The target is a glycerophosphodiester phosphodiesterase from Actinomycetes, possibly a single domain of it, and the site poses a mixed chemical problem. Two target strands, one running from Val5 to Ser11 and the other from Ala101 to Thr104, offer backbone groups that need hydrogen-bonding partners. Around them lie greasy patches, built from Ala16, Val20, Ala23 and Tyr27 on one side and Leu95, Pro107, Val110, Leu111 and Leu114 on the other. Arg8, Arg19 and Arg116 bring positive charge. A binder therefore has to pair with strands, fill nonpolar surface and answer the arginines all at once. Structures and verdicts on binding alike came from computation, and nothing here was measured.

Target sequence: GGHGVNARIMSFSSVALARVAAAAPQYPRVFLFERGLVLRGRLRPGAPLPGGARIAGPGIELVRARPGLVTRLRELGHQVHVWTVDEPADVELCLELGVSAIITNRPAEVLAQLGR

The starting binder was an 87-residue miniprotein. Its strand 3 paired with the target's Asn6–Met10 stretch, its strand 2 paired with Ile102 and Thr104, and its long helix lay over Ala16, Arg19, Val20 and Tyr27.

Starting binder sequence: MIYLEPKDVENKEEESGKPPVSGNPGLDSLGDKDKYLIVEIYVYRKDGTVRIYPQAVKIDEEKLDEQIKELLEEMKKFMKKLEEEEQ

Structure prediction before any mutation:
């Protein structure tokens, strides 16, 4: 299907994501995480994220504190979806880092800032 | 299964390299965040918008495989209904 109806599955639980991957690998999975989680030693070429995910979902507080993490994730080929990006300065940070999606409570305001 | 309110997000295609924008499926309001699966079903519309149907499901660790099977069946049924509505 191309442009009709799609799904993606997100979780902070790598165990749950692994079970989803086993049952329905066709749905993209986002591994959500925030400050306090360390991925050291897992950021290697070809290595999946926890739960077998190929999309990283870091919280905005972590992205502010460690923007180099986003750069590294992208260099390894992972998509990066940042949540929750409501402040104009955080939108600009996500643009600078080249994130793959912005998750926000204020989609109309964010789109306006992006000129869309 | 917890059904959250649908959100409309403009999804006009931009070749500028700017990221798509998605609504928040309630990530900030979840208690015990590691106990949830979040499903987003999203529909691209002919007018260039995307409607997003987020759901949050509390993980039942004792019956996780059975729970996921049921969730996937419900997802497929809902997606099929949405496909029929978009025709």
């Amino acid at each position: 299907g191309g442009h009709g109806v799609n799904a993606r599955i997100m979780s902070f639980s790598s165990v749950a994501l692994a079970r989803v991957a086993a049952a329905a690998p066709q749905y993209p999975r986002v591994f959500l995480f925030e400050r306090g989680l360390v991925l050291r030693g897992r950021l290697r070429p070809g290595a999946p994220l926890p739960g077998g995910a190929r999309i990283a979902g870091p919280g905005i507080e972590l992205v502010r504190a460690r923007p180099g993490l986003v750069t590294r994730l992208r260099e390894l080929g992972h998509q990066v979806h940042v949540w929750t990006v409501d402040e104009p300065a955080d939108v600009e940070l996500c643009l600078e880092l080249g994130v793959s999606a912005i998750i926000t409570n204020r989609p109309a305001e964010v789109l306006a800032q992006l000129g869309r | 299964m917890i059904y959250l309110e649908p959100k409309d997000v403009e999804n006009k295609e931009e070749e500028s390299g700017k990221p798509p924008v998605s609504g928040n499926p309630g990530l900030d309001s979840l208690g015990d965040k590691d106990k949830y699966l979040i499903v987003e079903i999203y529909v691209y519309r002919k007018d260039g918008t995307v409607r997003i149907y987020p759901q949050a499901v509390k993980i039942d660790e004792e019956k996780l495989d059975e729970q996921i099977k049921e969730l996937l069946e419900e997802m497929k049924k809902f997606m099929k209904k949405l496909e029929e509505e978009e025709q």

The V21S, D34K, D65E variant of the binder kept its predicted affinity, level with the template, which stayed as it was. Val21, in strand 2, had sat against the target's Pro107, Val110 and Leu111; the small, polar serine made no lasting contact there. On the helix, Asp65 had formed a salt bridge with Arg19, whereas Glu65 only came near it. Lys34, in a loop, rested on Phe12. The whole pose shifted, and Tyr3 of the binder picked up Arg8 and Ala101, which may have offset the losses.

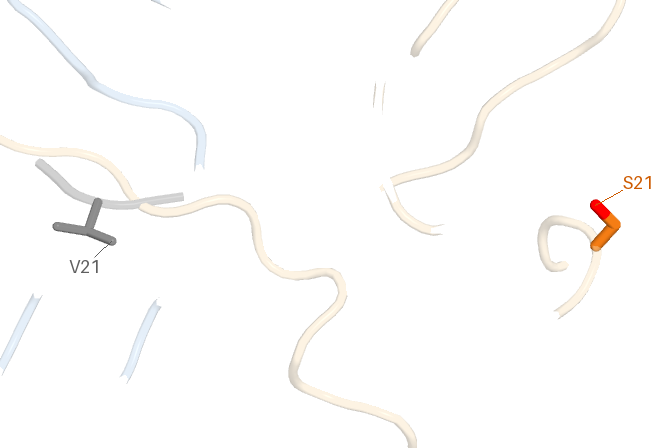
Close-up of V21S, with the old side chain gray and the new one orange, the old binder laid onto the new pose and no target residue (blue) near enough to be drawn. These views use one predicted model apiece and draw its polar contacts as dashes; the text counts only contacts that most of the models share.

With P19V, N24S and E83K made together, predicted binding was unchanged relative to the template, and none of the three was kept. Pro19, in the loop before strand 2, had covered Leu95, Val99, Ala101 and Ile102, with a backbone hydrogen bond to Arg116; Val19 held none of this consistently. Asn24 had used its side chain to hydrogen-bond Thr84 and Asn105. Ser24, which is shorter, kept only the backbone pairing with Thr104. Lys83, near the end of the helix, still lay against Val5. The contacts lost would suggest a weaker binder, so they don't explain the level result.

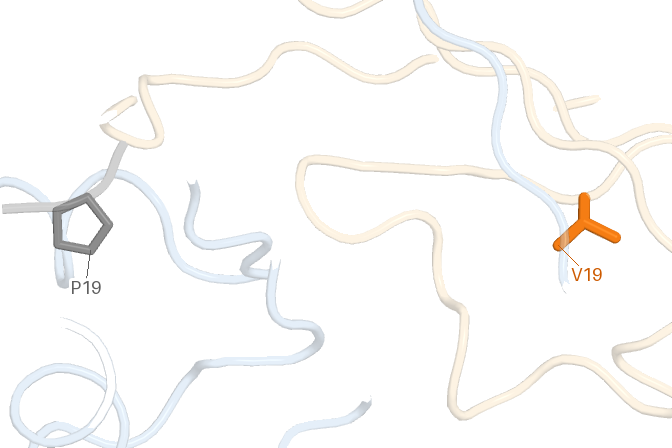
Close-up of P19V, the old binder laid onto the new pose, with no target residue near enough to be drawn.

It was through P19V, Y36S and E40L that the binder was next modified, and its predicted affinity held steady against the same template. This time Val19 stayed on Leu95, Ala101 and Ile102, though without the backbone bond to Arg116. Ser36, in strand 3, kept the backbone hydrogen bond to Ser11. Two residues along, Glu40 had paired with Arg8 through both backbone and charge. Leu40 kept the backbone pairing and the contact with Met10 but, being uncharged, lost the salt bridge. New nonpolar contacts elsewhere, such as Leu64 of the binder on Val15, may have compensated.

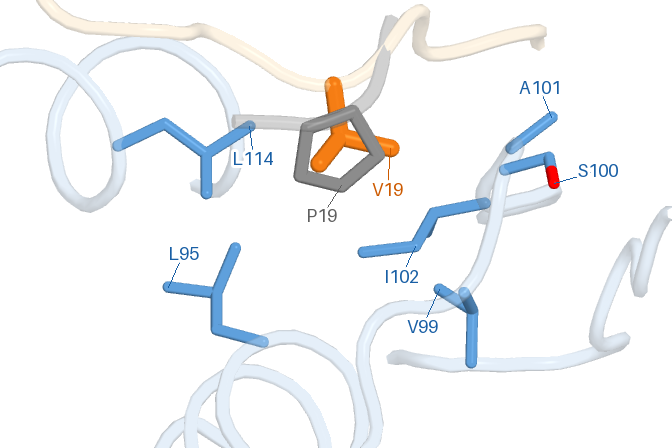
Close-up of P19V with the target's Leu95, Val99, Ser100, Ala101, Ile102 and Leu114.

For the N11Q, P20L variant, the strength of predicted binding grew, and both edits were carried forward into a new template. Asn11, in strand 1, had hardly touched Arg116; the longer Gln11 hydrogen-bonded to it and also rested on Leu111. Pro20, at the start of strand 2, had sat on Ala101 and paired with Ile102. Leu20 gave up the contact with Ala101 but paired through its backbone with both Ser100 and Ile102. Proline lacks the backbone N–H that leucine has, so the swap may have made pairing easier. The two edits came together, and their shares can't be separated.

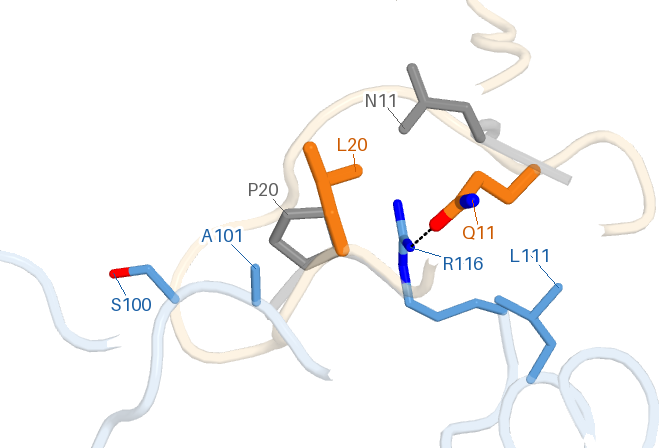
Close-up of P20L and N11Q with the target's Ser100, Ala101, Leu111 and Arg116.

The E14V, Y42V variant of the binder kept its predicted affinity relative to this new template, which stood. Val14, in a loop, settled on Arg116, which Glu14 had only approached. In strand 3, Tyr42 had hydrogen-bonded to Arg8 and lain against it, while its backbone paired with Asn6. Val42, smaller and without a hydroxyl, kept just the backbone pairing. Several bonds to Arg116 and Leu114 also disappeared. That the result stayed level may mean the strand pairing bears more of the load here than the side chain does.

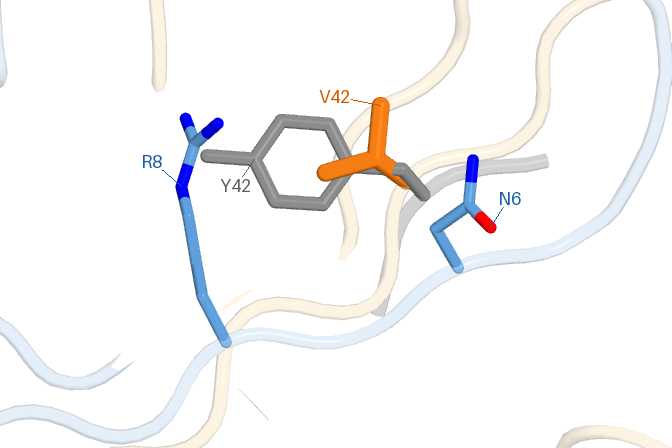
Close-up of Y42V with the target's Asn6 and Arg8.

With V9Y, K12E and K33M introduced at once, binding was predicted to be weakened relative to the template, and all three were dropped. Val9, in strand 1, had nestled against Ala108 and Leu111; the bulkier Tyr9 moved onto Pro107 and Leu111. Glu12 preserved the backbone hydrogen bond to Arg116, and Met33 still covered Phe12 as Lys33 had. Most contacts survived, so they leave the loss largely unexplained. Tyrosine's size may have been a poor fit beside Ala108, but the other two edits share the suspicion.

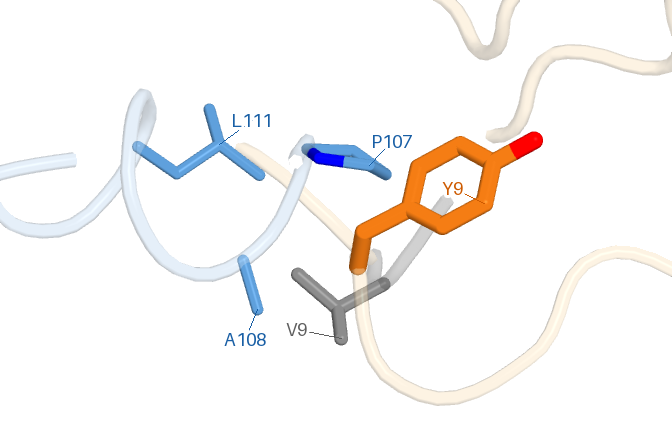
Close-up of V9Y with the target's Pro107, Ala108 and Leu111.

It was through V21L and L37F that the binder was modified next, and its predicted affinity fell, leaving the template in place. Leu21 kept Val21's contacts with Pro107, Val110 and Leu111 and added Ile102. In strand 3, Phe37 kept Leu37's hold on Ala16 and Val20 and added Ile9. Both positions thus gained contact while the variant lost ground. Extra bulk in surfaces already filled may have cost more than it returned, although which edit was responsible is unknown.

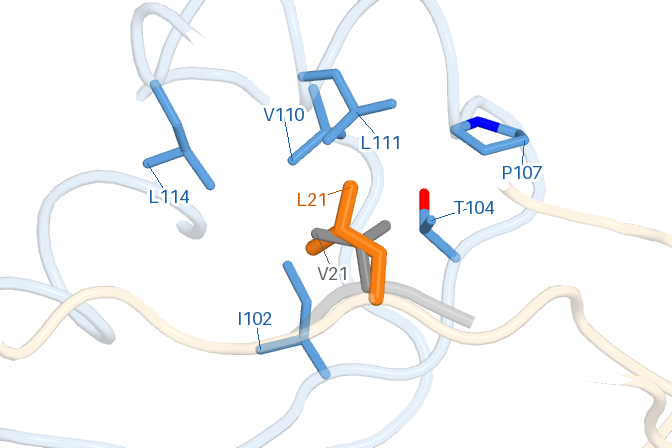
Close-up of V21L with the target's Ile102, Thr104, Pro107, Val110, Leu111 and Leu114.

For the V9Q, L27T variant, the strength of predicted binding shrank, and the template was retained. Polar Gln9 abandoned Ala108 and Leu111 and merely grazed Pro107. Leu27, in the loop after strand 2, had lain on Trp83 and Ile103; the smaller, more polar Thr27 made no dependable contact. Leu30 of the binder partly filled in, reaching Phe12 and Trp83. Both edits replaced a greasy side chain with a polar one against nonpolar surface, a plausible reason for the decline.

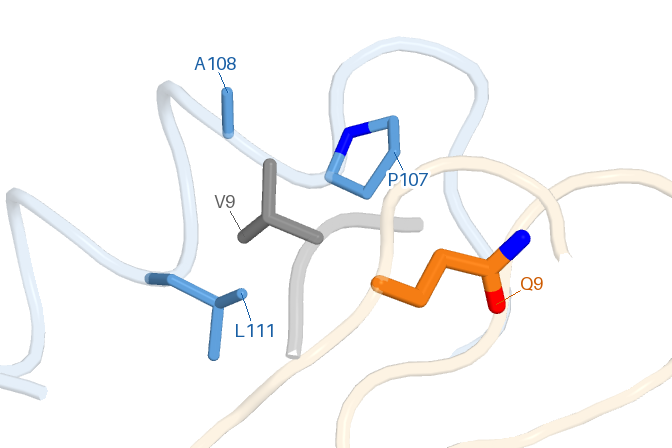
Close-up of V9Q with the target's Pro107, Ala108 and Leu111.

The E14Y, E15L variant of the binder lost predicted affinity, and neither edit was adopted. These loop residues sit near Arg116. Glu15 had formed a salt bridge with that arginine, while Leu15 could only lie against it. Tyr14 found no stable partner, and Glu13 lost its backbone hydrogen bond to Arg116. Removing two negative charges beside an arginine probably hurt.

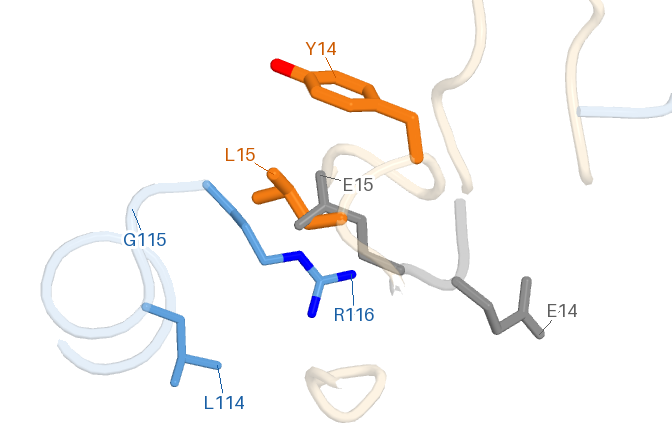
Close-up of E15L and E14Y with the target's Leu114, Gly115 and Arg116.

With D34E, V43L and M75I combined, predicted binding was unchanged relative to the template, so nothing was carried over. Glu34 traded Asp34's contact with Ser13 for one with Phe12. Leu43, in strand 3, only skimmed Val5, where Val43 had been snug. On the helix, Met75 had spanned Ala7, Ile9 and Tyr27; Ile75, shorter and branched, stayed near all three but held them loosely. The level outcome suggests that this patch tolerates some slack as long as the side chains remain nonpolar.

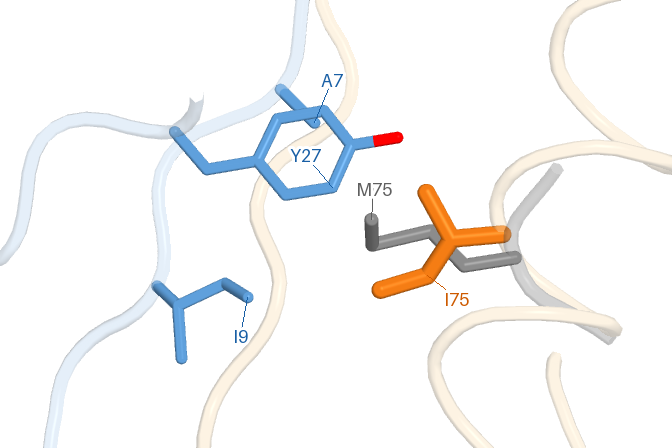
Close-up of M75I with the target's Ala7, Ile9 and Tyr27.

It was through V21I and E40A that the binder was then modified, and its predicted affinity held steady, without displacing the template. Ile21 retained Pro107, Val110 and Leu111 and reached Ile102 and Leu114 as well. Ala40 kept the backbone pairing with Arg8, but its short side chain no longer touched Met10. The larger contact at position 21 may have balanced the smaller one at 40, though the pair can't be untangled.

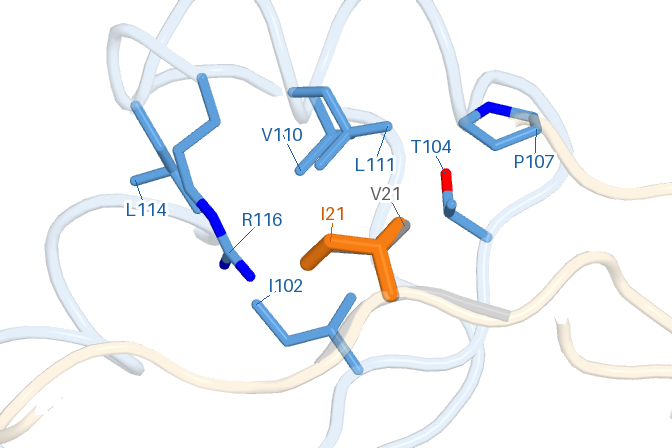
Close-up of V21I with the target's Ile102, Thr104, Pro107, Val110, Leu111, Leu114 and Arg116.

For the L20Y, S22N, N24M variant, the strength of predicted binding shrank, and the template remained. Tyr20 and Asn22 preserved all the strand 2 backbone pairing with Ser100, Ile102 and Thr104, and Asn22 also gained Ile103. Asn24 had hydrogen-bonded to Asn105 through its side chain. Met24 can't make that bond, and lay on Met10 and Ile103 instead. The lost polar match is one candidate for the drop; the bulk of Tyr20 is another.

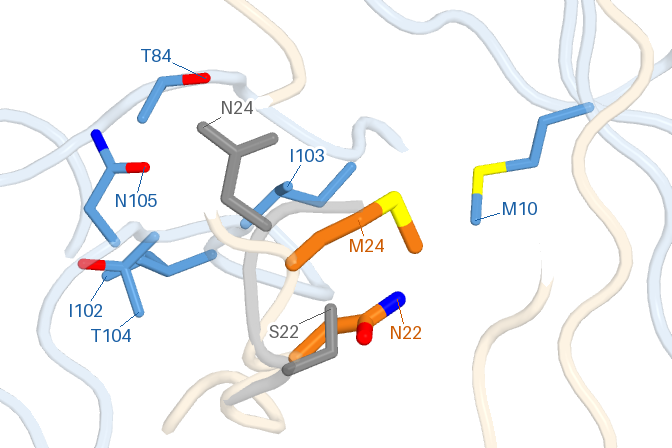
Close-up of N24M and S22N with the target's Met10, Thr84, Ile102, Ile103, Thr104 and Asn105.

The K18P, M75Q variant of the binder lost predicted affinity, and both edits were discarded. Lys18, in the loop before strand 2, had used its side chain to hydrogen-bond the backbone of Leu114, and had also rested on Arg116. Pro18 could do neither and touched only Ser100. Gln75 lost the helix's grip on Ala7, Ile9 and Tyr27. Losing a hydrogen bond at one site and a nonpolar contact at the other may both have counted.

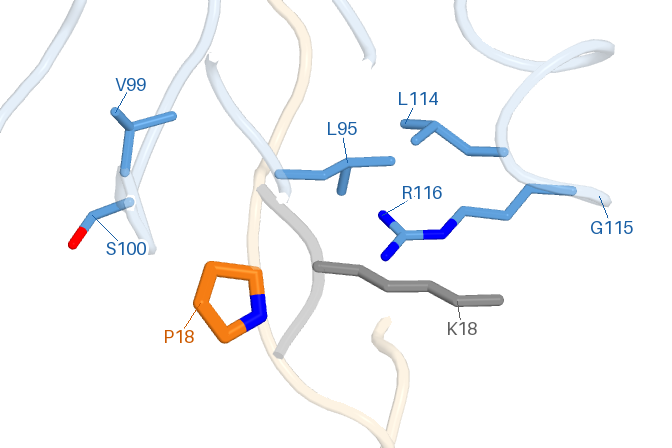
Close-up of K18P with the target's Leu95, Val99, Ser100, Leu114, Gly115 and Arg116.

With G23Q, D34T and K76V in place, predicted binding was unchanged relative to the template, which went on as before. Gly23, in strand 2, had only neared Ile103 and Thr104, whereas Gln23 lay on Pro107. Thr34 swapped Ser13 for Phe12. Val76, on the helix, stayed as distant from Tyr27 as Lys76 had been. These positions lie at the margin of the contact surface, which probably explains the small effect.

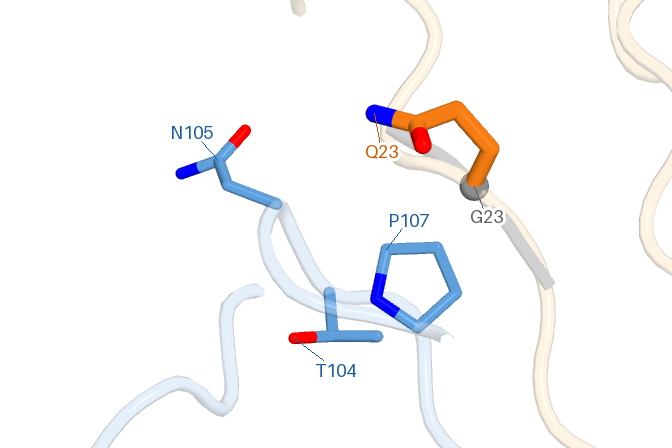
Close-up of G23Q with the target's Thr104, Asn105 and Pro107.

It was through L37V, V43L and E83Q that the binder was modified, and its predicted affinity held steady; the template stood. Leu37 had covered Ala16 and Val20. The shorter Val37 came close to Ala16 and its neighbors without settling on any of them. Leu43 again only brushed Val5, while Gln83 still sat on it. Strand 3 apparently absorbed these modest changes in nonpolar size.

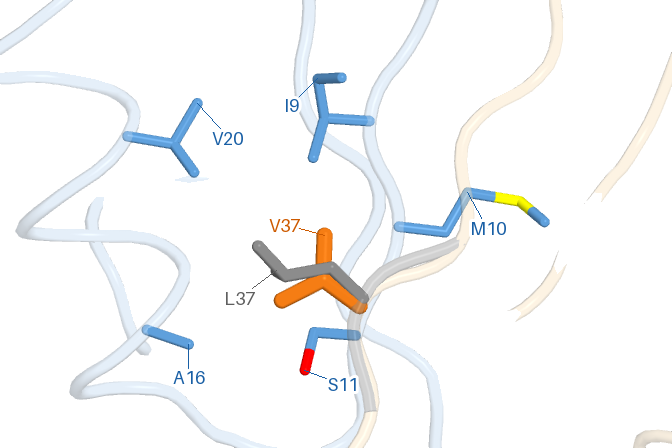
Close-up of L37V with the target's Ile9, Met10, Ser11, Ala16 and Val20.

For the P19A, P25A variant, the strength of predicted binding shrank, and the prolines stayed. Ala19 kept the backbone hydrogen bond to Arg116 and touched Val99, Ser100 and Ala101, but its small side chain gave up Ile102 and Leu114. Ala25 lost even Pro25's faint approach to Ile103. Backbone bonds from Lys12 and Glu13 to Arg116 vanished too. Less nonpolar cover is a likely contributor.

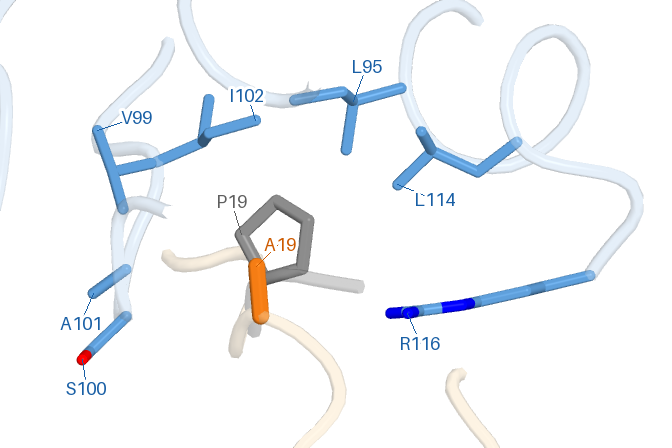
Close-up of P19A with the target's Leu95, Val99, Ser100, Ala101, Ile102, Leu114 and Arg116.

The Y42F, P54T, Q55V variant of the binder gained predicted affinity, and all three edits passed into a new template. Phe42 differs from Tyr42 only by a missing hydroxyl, so the hydrogen bond to Arg8 went. The ring still lay on Arg8 and now touched Asn6 as well, with the backbone pairing intact. Thr54 and Val55, in strand 4, made no steady target contact, just like the residues they replaced. Any contribution from them would have to be indirect, and the gain can't be assigned to one edit.

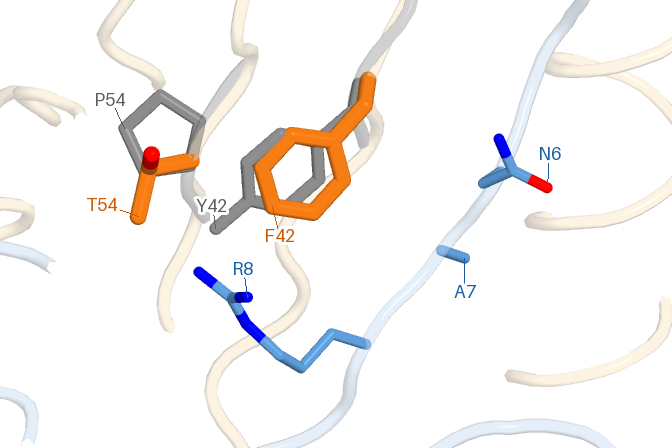
Close-up of Y42F and P54T with the target's Asn6, Ala7 and Arg8.

With E15Y, S22V and L64W added, predicted binding was unchanged relative to the latest template, and the edits were set aside. Val22 kept the backbone pairing with Ile102 and Thr104 and gained Ile103. Trp64, on the helix, covered Ala16 and Arg19 just as Leu64 had, although neighboring Asp65 lost its packing against Arg19. Tyr15 touched nothing steadily, and neither had Glu15 in this template. Small gains and losses seem to have balanced.

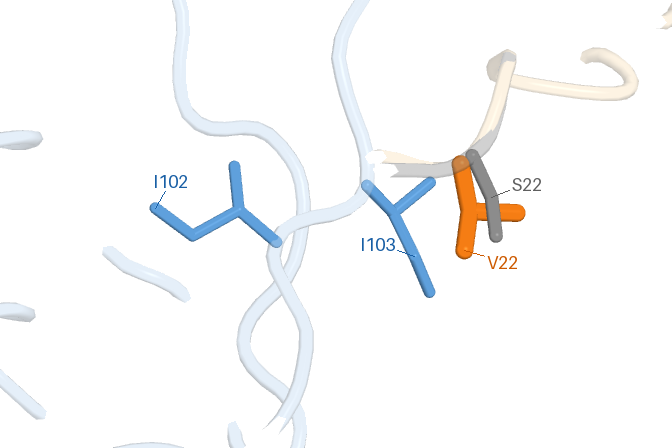
Close-up of S22V with the target's Ile102 and Ile103.

It was through V9S and E83I that the binder was last modified, and its predicted affinity fell, so the template survived. Val9 had rested on Pro107; the smaller, polar Ser9 barely reached it. Ile83 kept the contact with Val5. The weakened nonpolar contact at position 9 is the more visible change, though E83I can't be cleared.

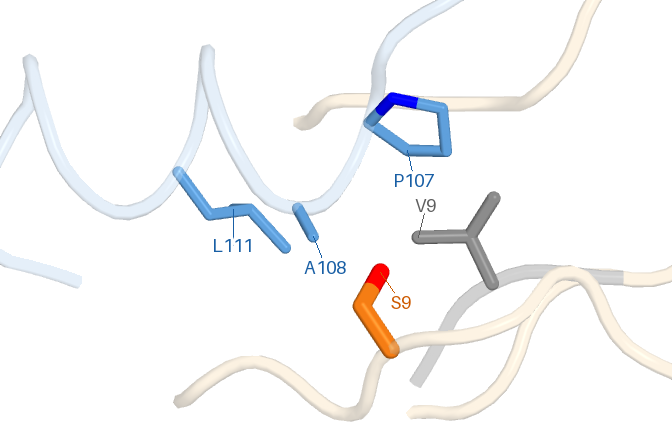
Close-up of V9S, the old binder laid onto the new pose, with the target's Pro107, Ala108 and Leu111.

The best design was therefore the starting binder with N11Q, P20L, Y42F, P54T and Q55V. It was predicted to bind far better than the start, with a confidently modelled interface.

Final binder sequence: MIYLEPKDVEQKEEESGKPLVSGNPGLDSLGDKDKYLIVEIFVYRKDGTVRIYTVAVKIDEEKLDEQIKELLEEMKKFMKKLEEEEQ

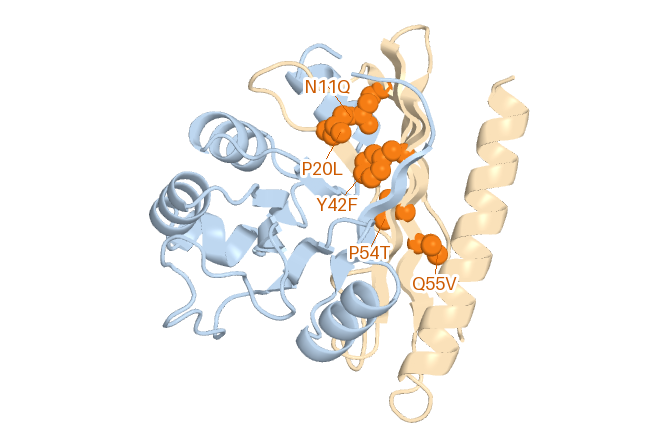
The whole final complex, with the target pale blue, the binder pale orange and the side chains that differ from the start shown as orange spheres.

What the predictions favor for this target is, first, a binder that pairs with both exposed strands: strand 3 along Asn6 to Met10, and strand 2 along Ser100 to Thr104. That pairing persisted through nearly every edit, including the losing ones, so it looks necessary but not sufficient. Leucine at 20 and glutamine at 11 arrived together in a gain, as did phenylalanine at 42 with two edits that touch nothing.

Nonpolar side chains suit positions 9, 21, 27, 37, 64 and 75, with moderate size the safer choice at 9, 21 and 37. All three replacements of Val9, whether bulky or polar, came with losses, though never alone. Position 21 was more forgiving, since serine and isoleucine both held level in their combinations. At 19, proline is the cautious choice: valine was tolerated early on, but alanine accompanied a loss.

Near Arg116, the predictions lean toward polar or acidic side chains at 11, 14 and 15, though valine at 14 and tyrosine at 15 each passed in other combinations. Lysine at 18 and asparagine at 24 offer side-chain hydrogen bonds worth keeping, even though serine at 24 was once tolerated. Positions 34, 43 and 83 have more freedom. The things to avoid are polar groups facing the greasy patches, added bulk where the fit is already close, and the assumption that more contacts mean stronger predicted binding.